Scientist: The target is a Sce7726 family protein from Lactobacillales: MILDDKQIREILIKRLTTYNNCVIHEEVTVPCGKARADVVASNGHLIGYEIKSDVDSLYRLPSQIEEYDKAFEQNYIVVGEKFQDKVFDLVPNYWGIIVIKVSDEEGKGKLFFARKAKLNPKQSFRELIDFLSSNEIKYMVKETKGIYEDFTRTQIQGMVKWRLVQELEETLSKKKQLIFKKVVREVFKGKNVKEVYKNGLLL

The starting minibinder is: MTIFQKLDKMSFDEALEEVKELNDFLFVEILKEKFKEFYGIDLIGTPFDDASEDNLLYYIEFLEAVGDGQYQDDIPEEILKY

The predicted pose of the binder on its target:
Amino acid sequence: MILDDKQIREILIKRLTTYNNCVIHEEVTVPCGKARADVVASNGHLIGYEIKSDVDSLYRLPSQIEEYDKAFEQNYIVVGEKFQDKVFDLVPNYWGIIVIKVSDEEGKGKLFFARKAKLNPKQSFRELIDFLSSNEIKYMVKETKGIYEDFTRTQIQGMVKWRLVQELEETLSKKKQLIFKKVVREVFKGKNVKEVYKNGLLL
Amino acid sequence: MTIFQKLDKMSFDEALEEVKELNDFLFVEILKEKFKEFYGIDLIGTPFDDASEDNLLYYIEFLEAVGDGQYQDDIPEEILKY
């Protein structure tokens, strides 16, 4: 019996919903628009899950890995039994691997962590905050003392997003960058930036 | 309230000071082992007072992720509820 993409996705999401404070999104387009993640979870980190069922081609996997590594703090590949051995050679060693095996009960599968994800060494502050809208980033900048001290509020309001993100990456301290990362994770949990950040502080 | 919930509610400056009080936490070396497994950073046997600020910030991020349930399958329940 072969599990299709829909069945694998349902089994994955069922497991993720058992975790406290885990919020799940499906079909999340990465900020650059070049990939759409099958499943994203905000659960301690922002985590991407790529699903490759037994009937899928692996042809696009290298480009998908590149795009996931730009966007997410941790990544998993989720496969059925066909690819369970091959994936160890196909994804970076810091990617997690989930294998879903057919159970003895018809139409059911059992989920195994063949490898837990490690922190993505290619993730950058810029890539993560790019999930925020231009207006959300501008709000964060206006609420953060010491950012763009040489620019008026009007000048900041007129800046294009890529410039805002570049300047933030170049000027924010590590602690402030960690605050912005937490804001991104809270936004993925459904919070508005104004609910979670004001006057340089997480609320 | 668990230590994980307390840390999640703190600013990073507050958490940096609080984590140094965790040198005497009963399960601290088990958590350092998991931290090494998931972050690749070795604090086993190292007092937090001797760790770099960058490594402490990563460790705080790890503890916040534990409190947010990410490692629920990986850390014994008695530790999660302490």
């Amino acid at each position: 019996m072969i599990l299709d993409d829909k069945q694998i996705r349902e089994i994955l999401i069922k497991r993720l919903t058992t975790y406290n404070n885990c919020v799940i999104h499906e079909e999340v387009t990465v900020p650059c628009g070049k990939a759409r993640a099958d499943v994203v979870a905000s659960n301690g980190h922002l985590i991407g899950y790529e699903i490759k069922s037994d009937v899928d081609s692996l042809y696009r996997l290298p480009s998908q890995i590149e795009e996931y590594d730009k966007a997410f703090e941790q990544n998993y590949i989720v496969v059925g039994e066909k690819f369970q051995d091959k994936v160890f050679d196909l994804v970076p060693n810091y990617w997690g691997i989930i294998v879903i095996k057919v159970s003895d009960e018809e139409g059911k599968g059992k989920l195994f962590f063949a490898r837990k994800a490690k922190l993505n060494p290619k993730q950058s502050f810029r890539e993560l905050i790019d999930f925020l809208s231009s207006n959300e980033i501008k709000y964060m900048v206006k609420e953060t003392k010491g950012i763009y001290e040489d620019f008026t509020r009007t000048q900041i309001q007129g800046m294009v997003k890529w410039r805002l993100v570049q300047e933030l990456e170049e000027t924010l301290s590590k602690k402030k960058q960690l605050i912005f990362k937490k804001v991104v994770r809270e936004v993925f949990k459904g919070k508005n930036v104004k609910e979670v950040y004001k006057n340089g502080l997480l609320l | 309230m668990t230590i994980f919930q307390k840390l999640d509610k703190m600013s990073f400056d507050e958490a940096l000071e609080e984590v140094k009080e965790l040198n005497d936490f009963l399960f601290v070396e088990i958590l350092k082992e998991k931290f090494k497994e998931f972050y690749g950073i070795d604090l086993i046997g190292t007092p937090f007072d001797d760790a770099s600020e960058d490594n402490l910030l990563y460790y705080i991020e790890f503890l916040e992720a534990v409190g947010d349930g990410q490692y629920q399958d990986d850390i014994p329940e008695e530790i999660l509820k302490y």

Colleague: All structures and binding effects here are computed estimates, untested by experiment.

Scientist: Binder D13, D68 and D73 form salt bridges with target K175, K189 and R15, and the latter two also hydrogen-bond to target loops. If the binder carried D13Q, D68V and D73F, would binding get stronger?

Colleague: No, it is predicted to weaken greatly. No reliable bound arrangement emerges. Removing acids that pair with target bases probably hurts, though their individual shares are unknown.

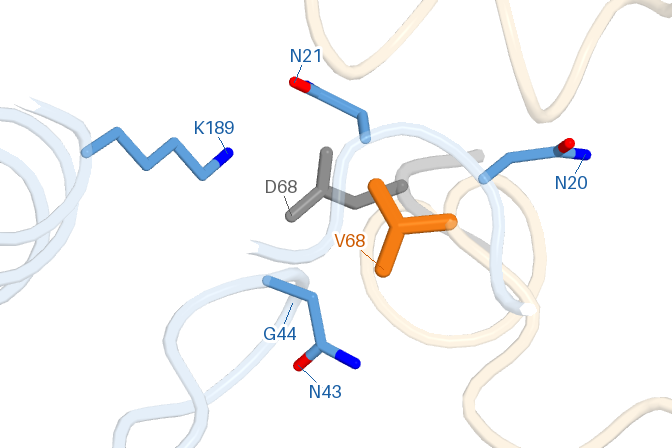
D68V, with the old side chain gray, the new one orange, and target N20, N21, N43, G44 and K189 blue. Here and below, any dashes link polar atoms that lie close in one sampled model; some don't hold up in repeat predictions, and the text doesn't count them.

Scientist: Binder E64 and D74 pair with target K182 and K116, while Q72 contacts target T18 and Y19. Do E64D, Q72S and D74Y tend to improve or spoil binding?

Colleague: They are predicted to spoil it badly. D64 keeps its salt bridge, but the short S72 loses steady contact and Y74 only rests against target K116. The binder shifts and sheds contacts elsewhere, suggesting that this loop helps position it.

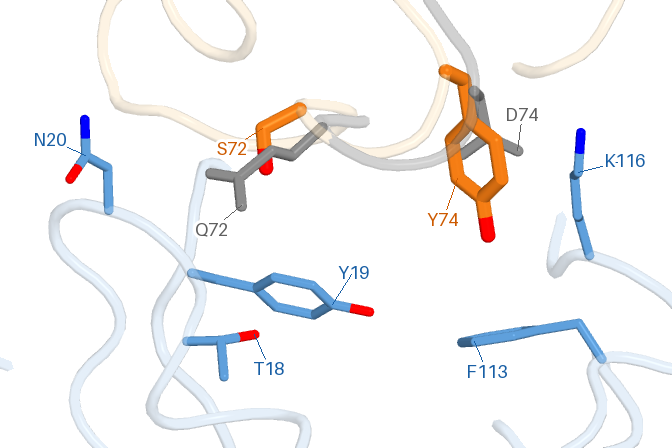
Q72S and D74Y with target T18, Y19, N20, F113 and K116.

Scientist: Characterise the effect of K9E with D74F. Binder K9 has no stable target contact, and D74 has that bridge to target K116.

Colleague: Unfavourable: predicted binding suffers. E9 stays unengaged, while F74 lies against target F113 and K116. Binder E37 picks up a bridge to that lysine, but binder K34 brings positive charge near it. An aromatic ring seems a poor replacement for the aspartate's charge.

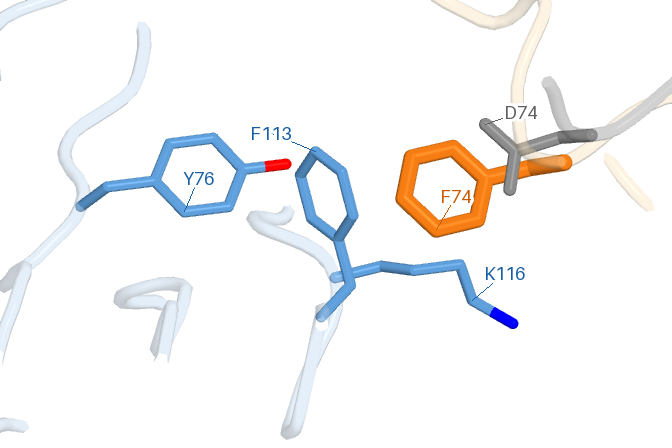
D74F with target Y76, F113 and K116.

Scientist: Binder Y39 and Q70 both hydrogen-bond to target H45, and Q70 also contacts target N43, I47 and Q74. Is the mutant with Y39M and Q70W a better binder than the parent?

Colleague: No, it is expected to be poorer. M39 packs against target H45 and L119, and W70 reaches target L16 and Y19 while bonding to Q74. Neither hydrogen-bonds to the histidine, so the added bulk may not repay the lost polar contacts.

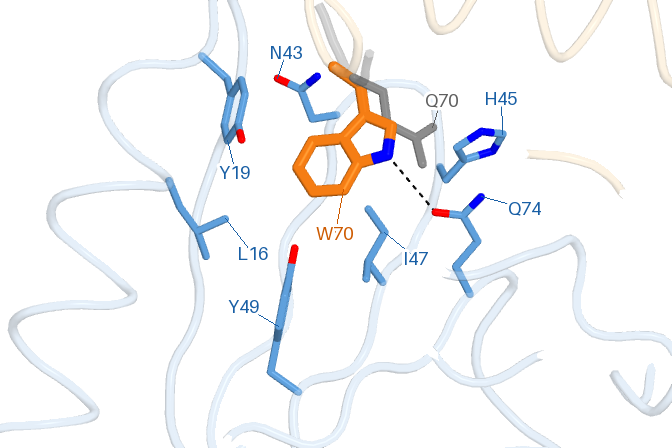
Q70W with target L16, Y19, N43, H45, I47 and Q74.

Scientist: Binder L16 has no lasting contact, L57 sits against target K175 and L178, and D74 pairs with target K116. Would L16Y, L57F and D74S strengthen binding?

Colleague: No, modelled binding weakens sharply, leaving no trustworthy complex to inspect. Serine cannot supply the aspartate's charge, but either new ring could also contribute.

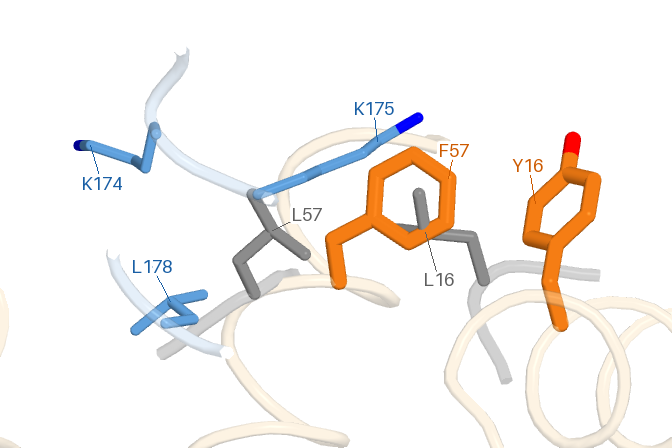
L57F and L16Y laid onto the parent's pose, with target K174, K175 and L178.

Scientist: In the binder's fourth helix, E61 bridges to target R185 but sits near the target's acidic E73, and E64 pairs with target K182. Do E61D and E64R improve or spoil binding?

Colleague: They improve it in the prediction, and this mutant becomes the parent. D61 keeps the bridge and gains a hydrogen bond to target H45, while R64 only grazes target K182. The shorter acid may ease repulsion from target E73, though the substitutions cannot be credited separately.

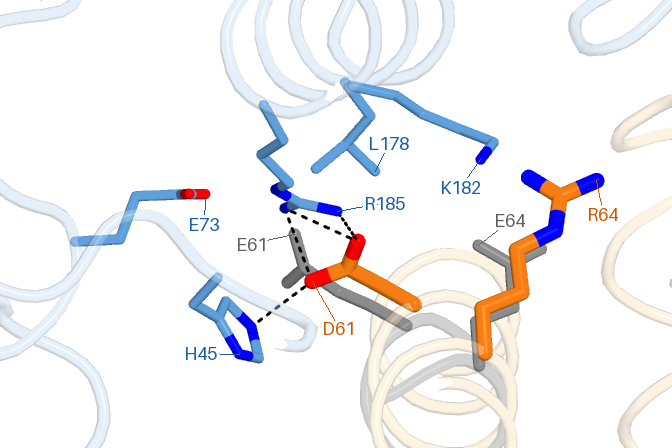
E61D and E64R with target H45, E73, L178, K182 and R185.

Scientist: Characterise F12N, Y58K and Q72Y together. Binder F12 nestles against target K175, L178 and I179, Y58 contacts target L119 and K174, and Q72 bonds to the target backbone at T18 and N20.

Colleague: Strongly unfavourable: computed binding suffers, and the binder's placement is uncertain. Trading aromatic rings for polar groups plausibly costs packing, and tyrosine may not reproduce glutamine's hydrogen bonds.

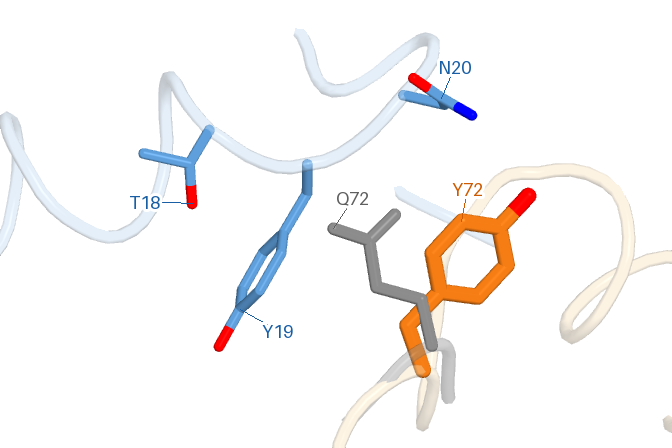
Q72Y overlaid on the parent's pose, with target T18, Y19 and N20.

Scientist: Binder S11 touches target L203, Y39 meets target H45 and L119, and L57 touches target K175. Is the version with S11H, Y39F and L57A better than the parent?

Colleague: No, it is predicted to bind less well. All three retain their packing partners, but F39 lacks the hydroxyl that bonded to target H45. Binder D61 also loses its bond there, and F12 slips off target L178 and I179. These small losses may add up.

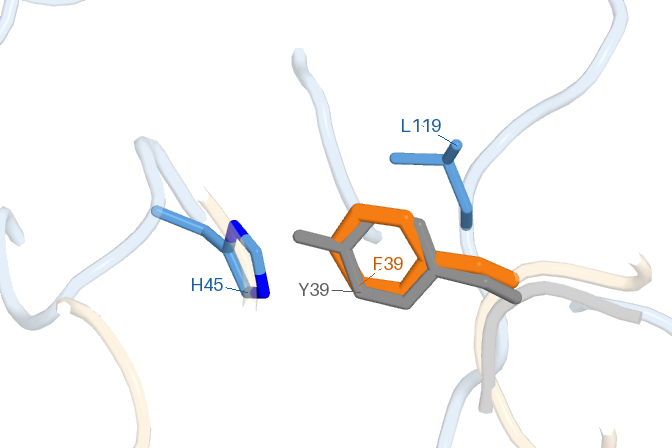
Y39F with target H45 and L119.

Scientist: Binder Y39, Y71 and Q72 hydrogen-bond to target H45, Q74 and the T18 and N20 backbone, respectively. With Y39F, Y71T and Q72M, would binding get stronger?

Colleague: No, it is expected to become far weaker, with no dependable docking. Phenylalanine and methionine lack the bonding groups, and threonine is much shorter than tyrosine, so the polar network probably suffers.

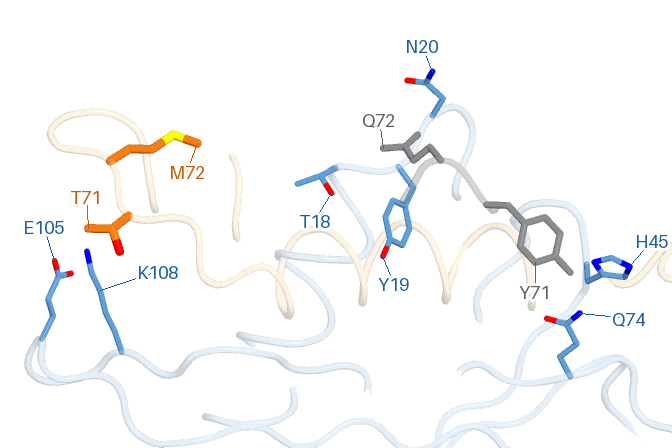
Y71T and Q72M laid onto the parent's pose, with target T18, Y19, N20, H45 and Q74.

Scientist: Binder F12 leans on the target helix around L178, F38 shares a backbone hydrogen bond with target L119, and D73 engages target R15 and Y19. Do F12M, F38P and D73V help or spoil binding?

Colleague: They spoil predicted binding severely, and the new contacts cannot be read reliably. Proline could distort the binder's third helix and its backbone bond, while valine cannot form a salt bridge.

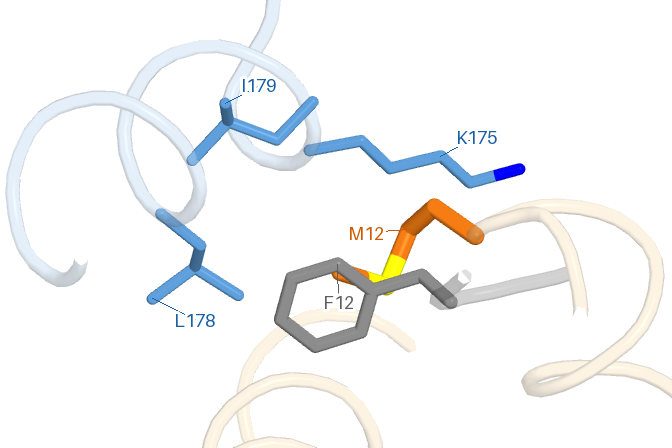
F12M with target K175, L178 and I179.

Scientist: Characterise F12D, E37D and G69E. Binder F12 has that helix contact, E37 brushes target K118, and G69 skims target Y19, N20 and N43.

Colleague: Very unfavourable: modelled binding suffers heavily. D37 gains a backbone hydrogen bond with target K118 and E69 meets target N20, but D12 hardly reaches the target and binder Q72 loses its backbone partners. A small acid probably cannot cover the hydrophobic patch that phenylalanine did.

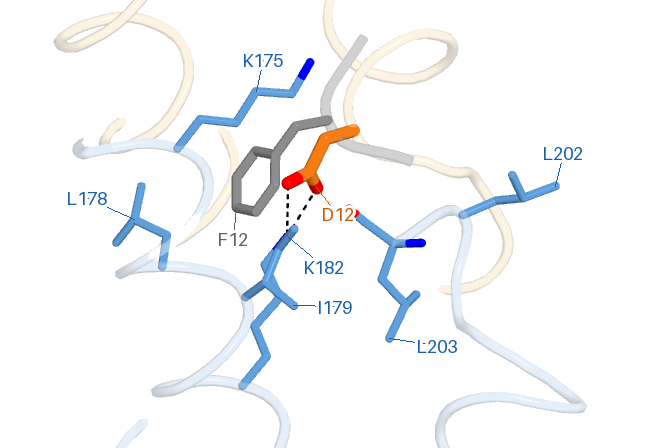
F12D with target K175, L178, I179 and L202.

Scientist: Binder E37 has only that glancing contact, whereas Y39 bonds to target H45. Does the mutant with E37P and Y39F bind better than the parent?

Colleague: No, it is the poorer binder by prediction. P37 remains marginal, and F39 touches only target L119. Binder D61 and Q70 also lose hydrogen bonds to target H45, although binder Y71 gains one. The missing hydroxyl or a proline-strained helix could be responsible.

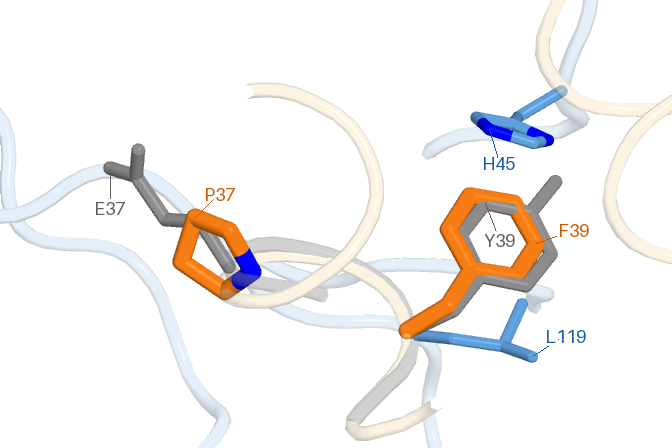
Y39F and E37P with target H45 and L119.

Scientist: Binder Y58 contacts target L119 and K174, D61 engages target H45 and R185, and Q70 sits among target N43, H45, I47 and Q74. Would Y58S, D61E and Q70G make binding stronger?

Colleague: Yes, it is predicted to get stronger, making this the new parent. S58 has no steady contact, G70 barely meets the target, and E61 rests on target L178, again near E73. Binder A65 and Y71 gain contacts with target H45. Smaller side chains may let their neighbours settle, but the contacts do not clearly explain the gain.

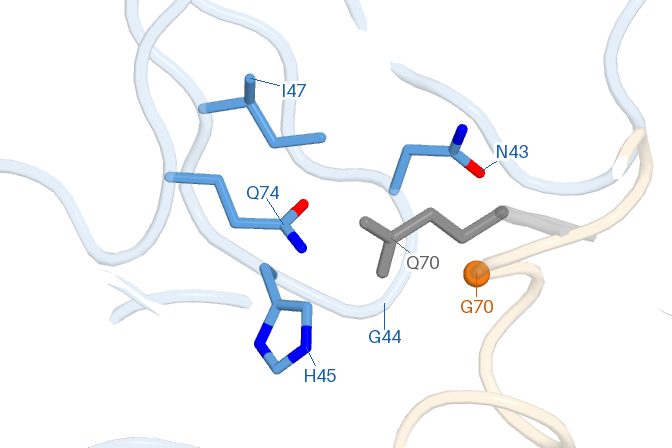
Q70G with target N43, G44, H45, I47 and Q74.

Scientist: Binder D49 has no stable contact, L57 lies along target K174 and K175, and E61 touches target L178. Do D49K, L57Y and E61D tend to improve or spoil binding?

Colleague: They seem to do neither in the prediction, so the parent stays. K49 remains unengaged, Y57 touches target K175, and D61 regains the bridge to target R185 while staying near E73. Restoring that bridge brings no evident advantage in this combination.

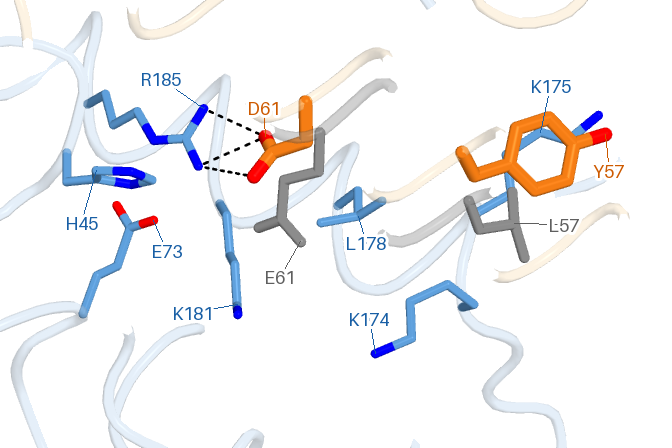
E61D and L57Y with target E73, K174, K175, L178 and R185.

Scientist: Characterise E61D with D74F, where binder E61 adjoins target L178 and D74 pairs with target K116.

Colleague: Highly unfavourable: predicted binding falls steeply, with no credible bound arrangement. Since E61D is tolerated in other combinations, losing the charge at position 74 is the likelier cause.

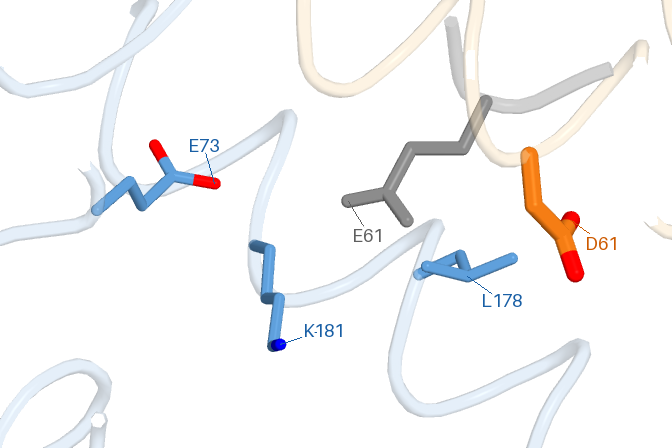
E61D overlaid on the parent's pose, with target E73, L178 and K181.

Scientist: Binder L57 touches target K174 and K175, A65 fits against target G44 and H45, and D74 holds target K116. Is the version with L57Y, A65S and D74F better than the parent?

Colleague: No, it is computed to be much poorer and cannot be placed with confidence. The missing aspartate is again suspect, though serine's hydroxyl may also suit the alanine's site badly.

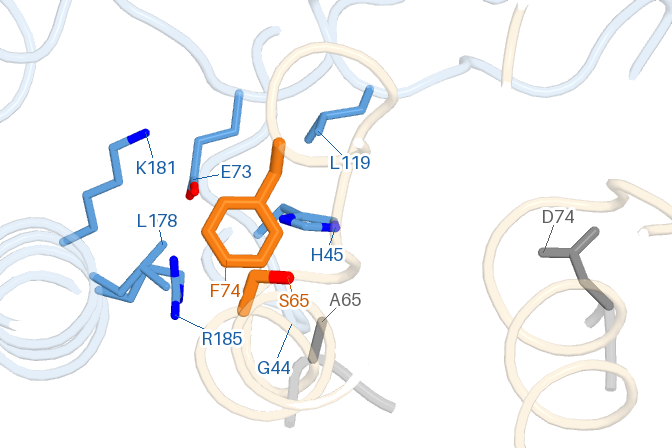
A65S and D74F laid onto the parent's pose, with target G44, H45, E73 and L119.

Scientist: Binder E37 and G69 lightly touch target loops, and D74 bridges to target K116. If the binder carried E37R, G69A and D74N, would binding strengthen?

Colleague: No, it is expected to weaken greatly, without a settled pose. Asparagine resembles aspartate but is neutral, which again hints at charge, although the added arginine or a stiffer loop could matter too.

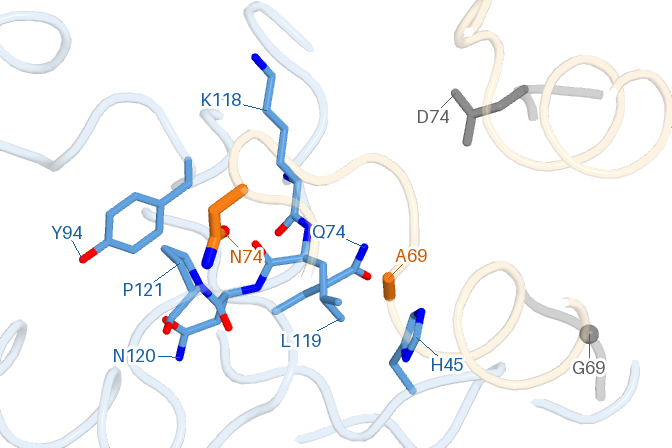
G69A and D74N overlaid on the parent's pose, with target H45, Q74, K118 and L119.

Scientist: Which design is best overall?

Colleague: The one carrying Y58S, E64R and Q70G, with position 61 back to glutamate. Its interface is confidently modelled, and it is predicted to bind far better than the start: MTIFQKLDKMSFDEALEEVKELNDFLFVEILKEKFKEFYGIDLIGTPFDDASEDNLLSYIEFLRAVGDGGYQDDIPEEILKY

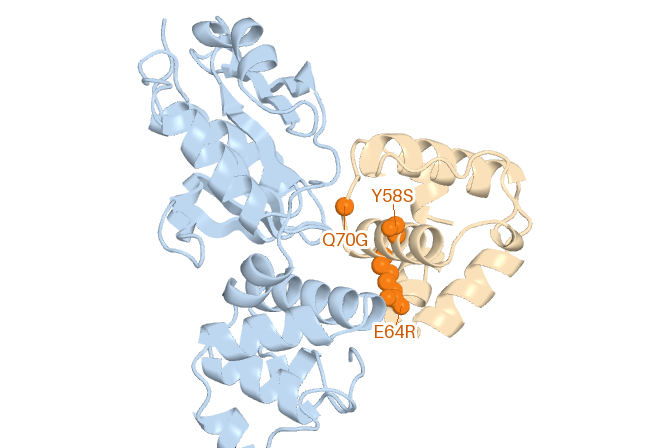
The final complex, with the target pale blue, the binder pale orange and side chains differing from the start as orange spheres.

Scientist: What does this target want from a binder?

Colleague: The predictions favour acids facing its basic residues: binder D73 and D74 at target R15 and K116, and binder D8, D13 and D68 at target K182, K175 and K189. Every mutant replacing D74 fares worse, although no substitution appears alone.

They also favour aromatic packing from binder F12, F38 and Y39, hydrogen-bonding side chains at 71 and 72, and a small alanine at 65. Position 61 accepts either acid, and small residues work together at 58 and 70, so more contacts need not mean better predicted binding. They argue against neutralising the loop's acids, making position 12 polar, or putting proline in the third helix.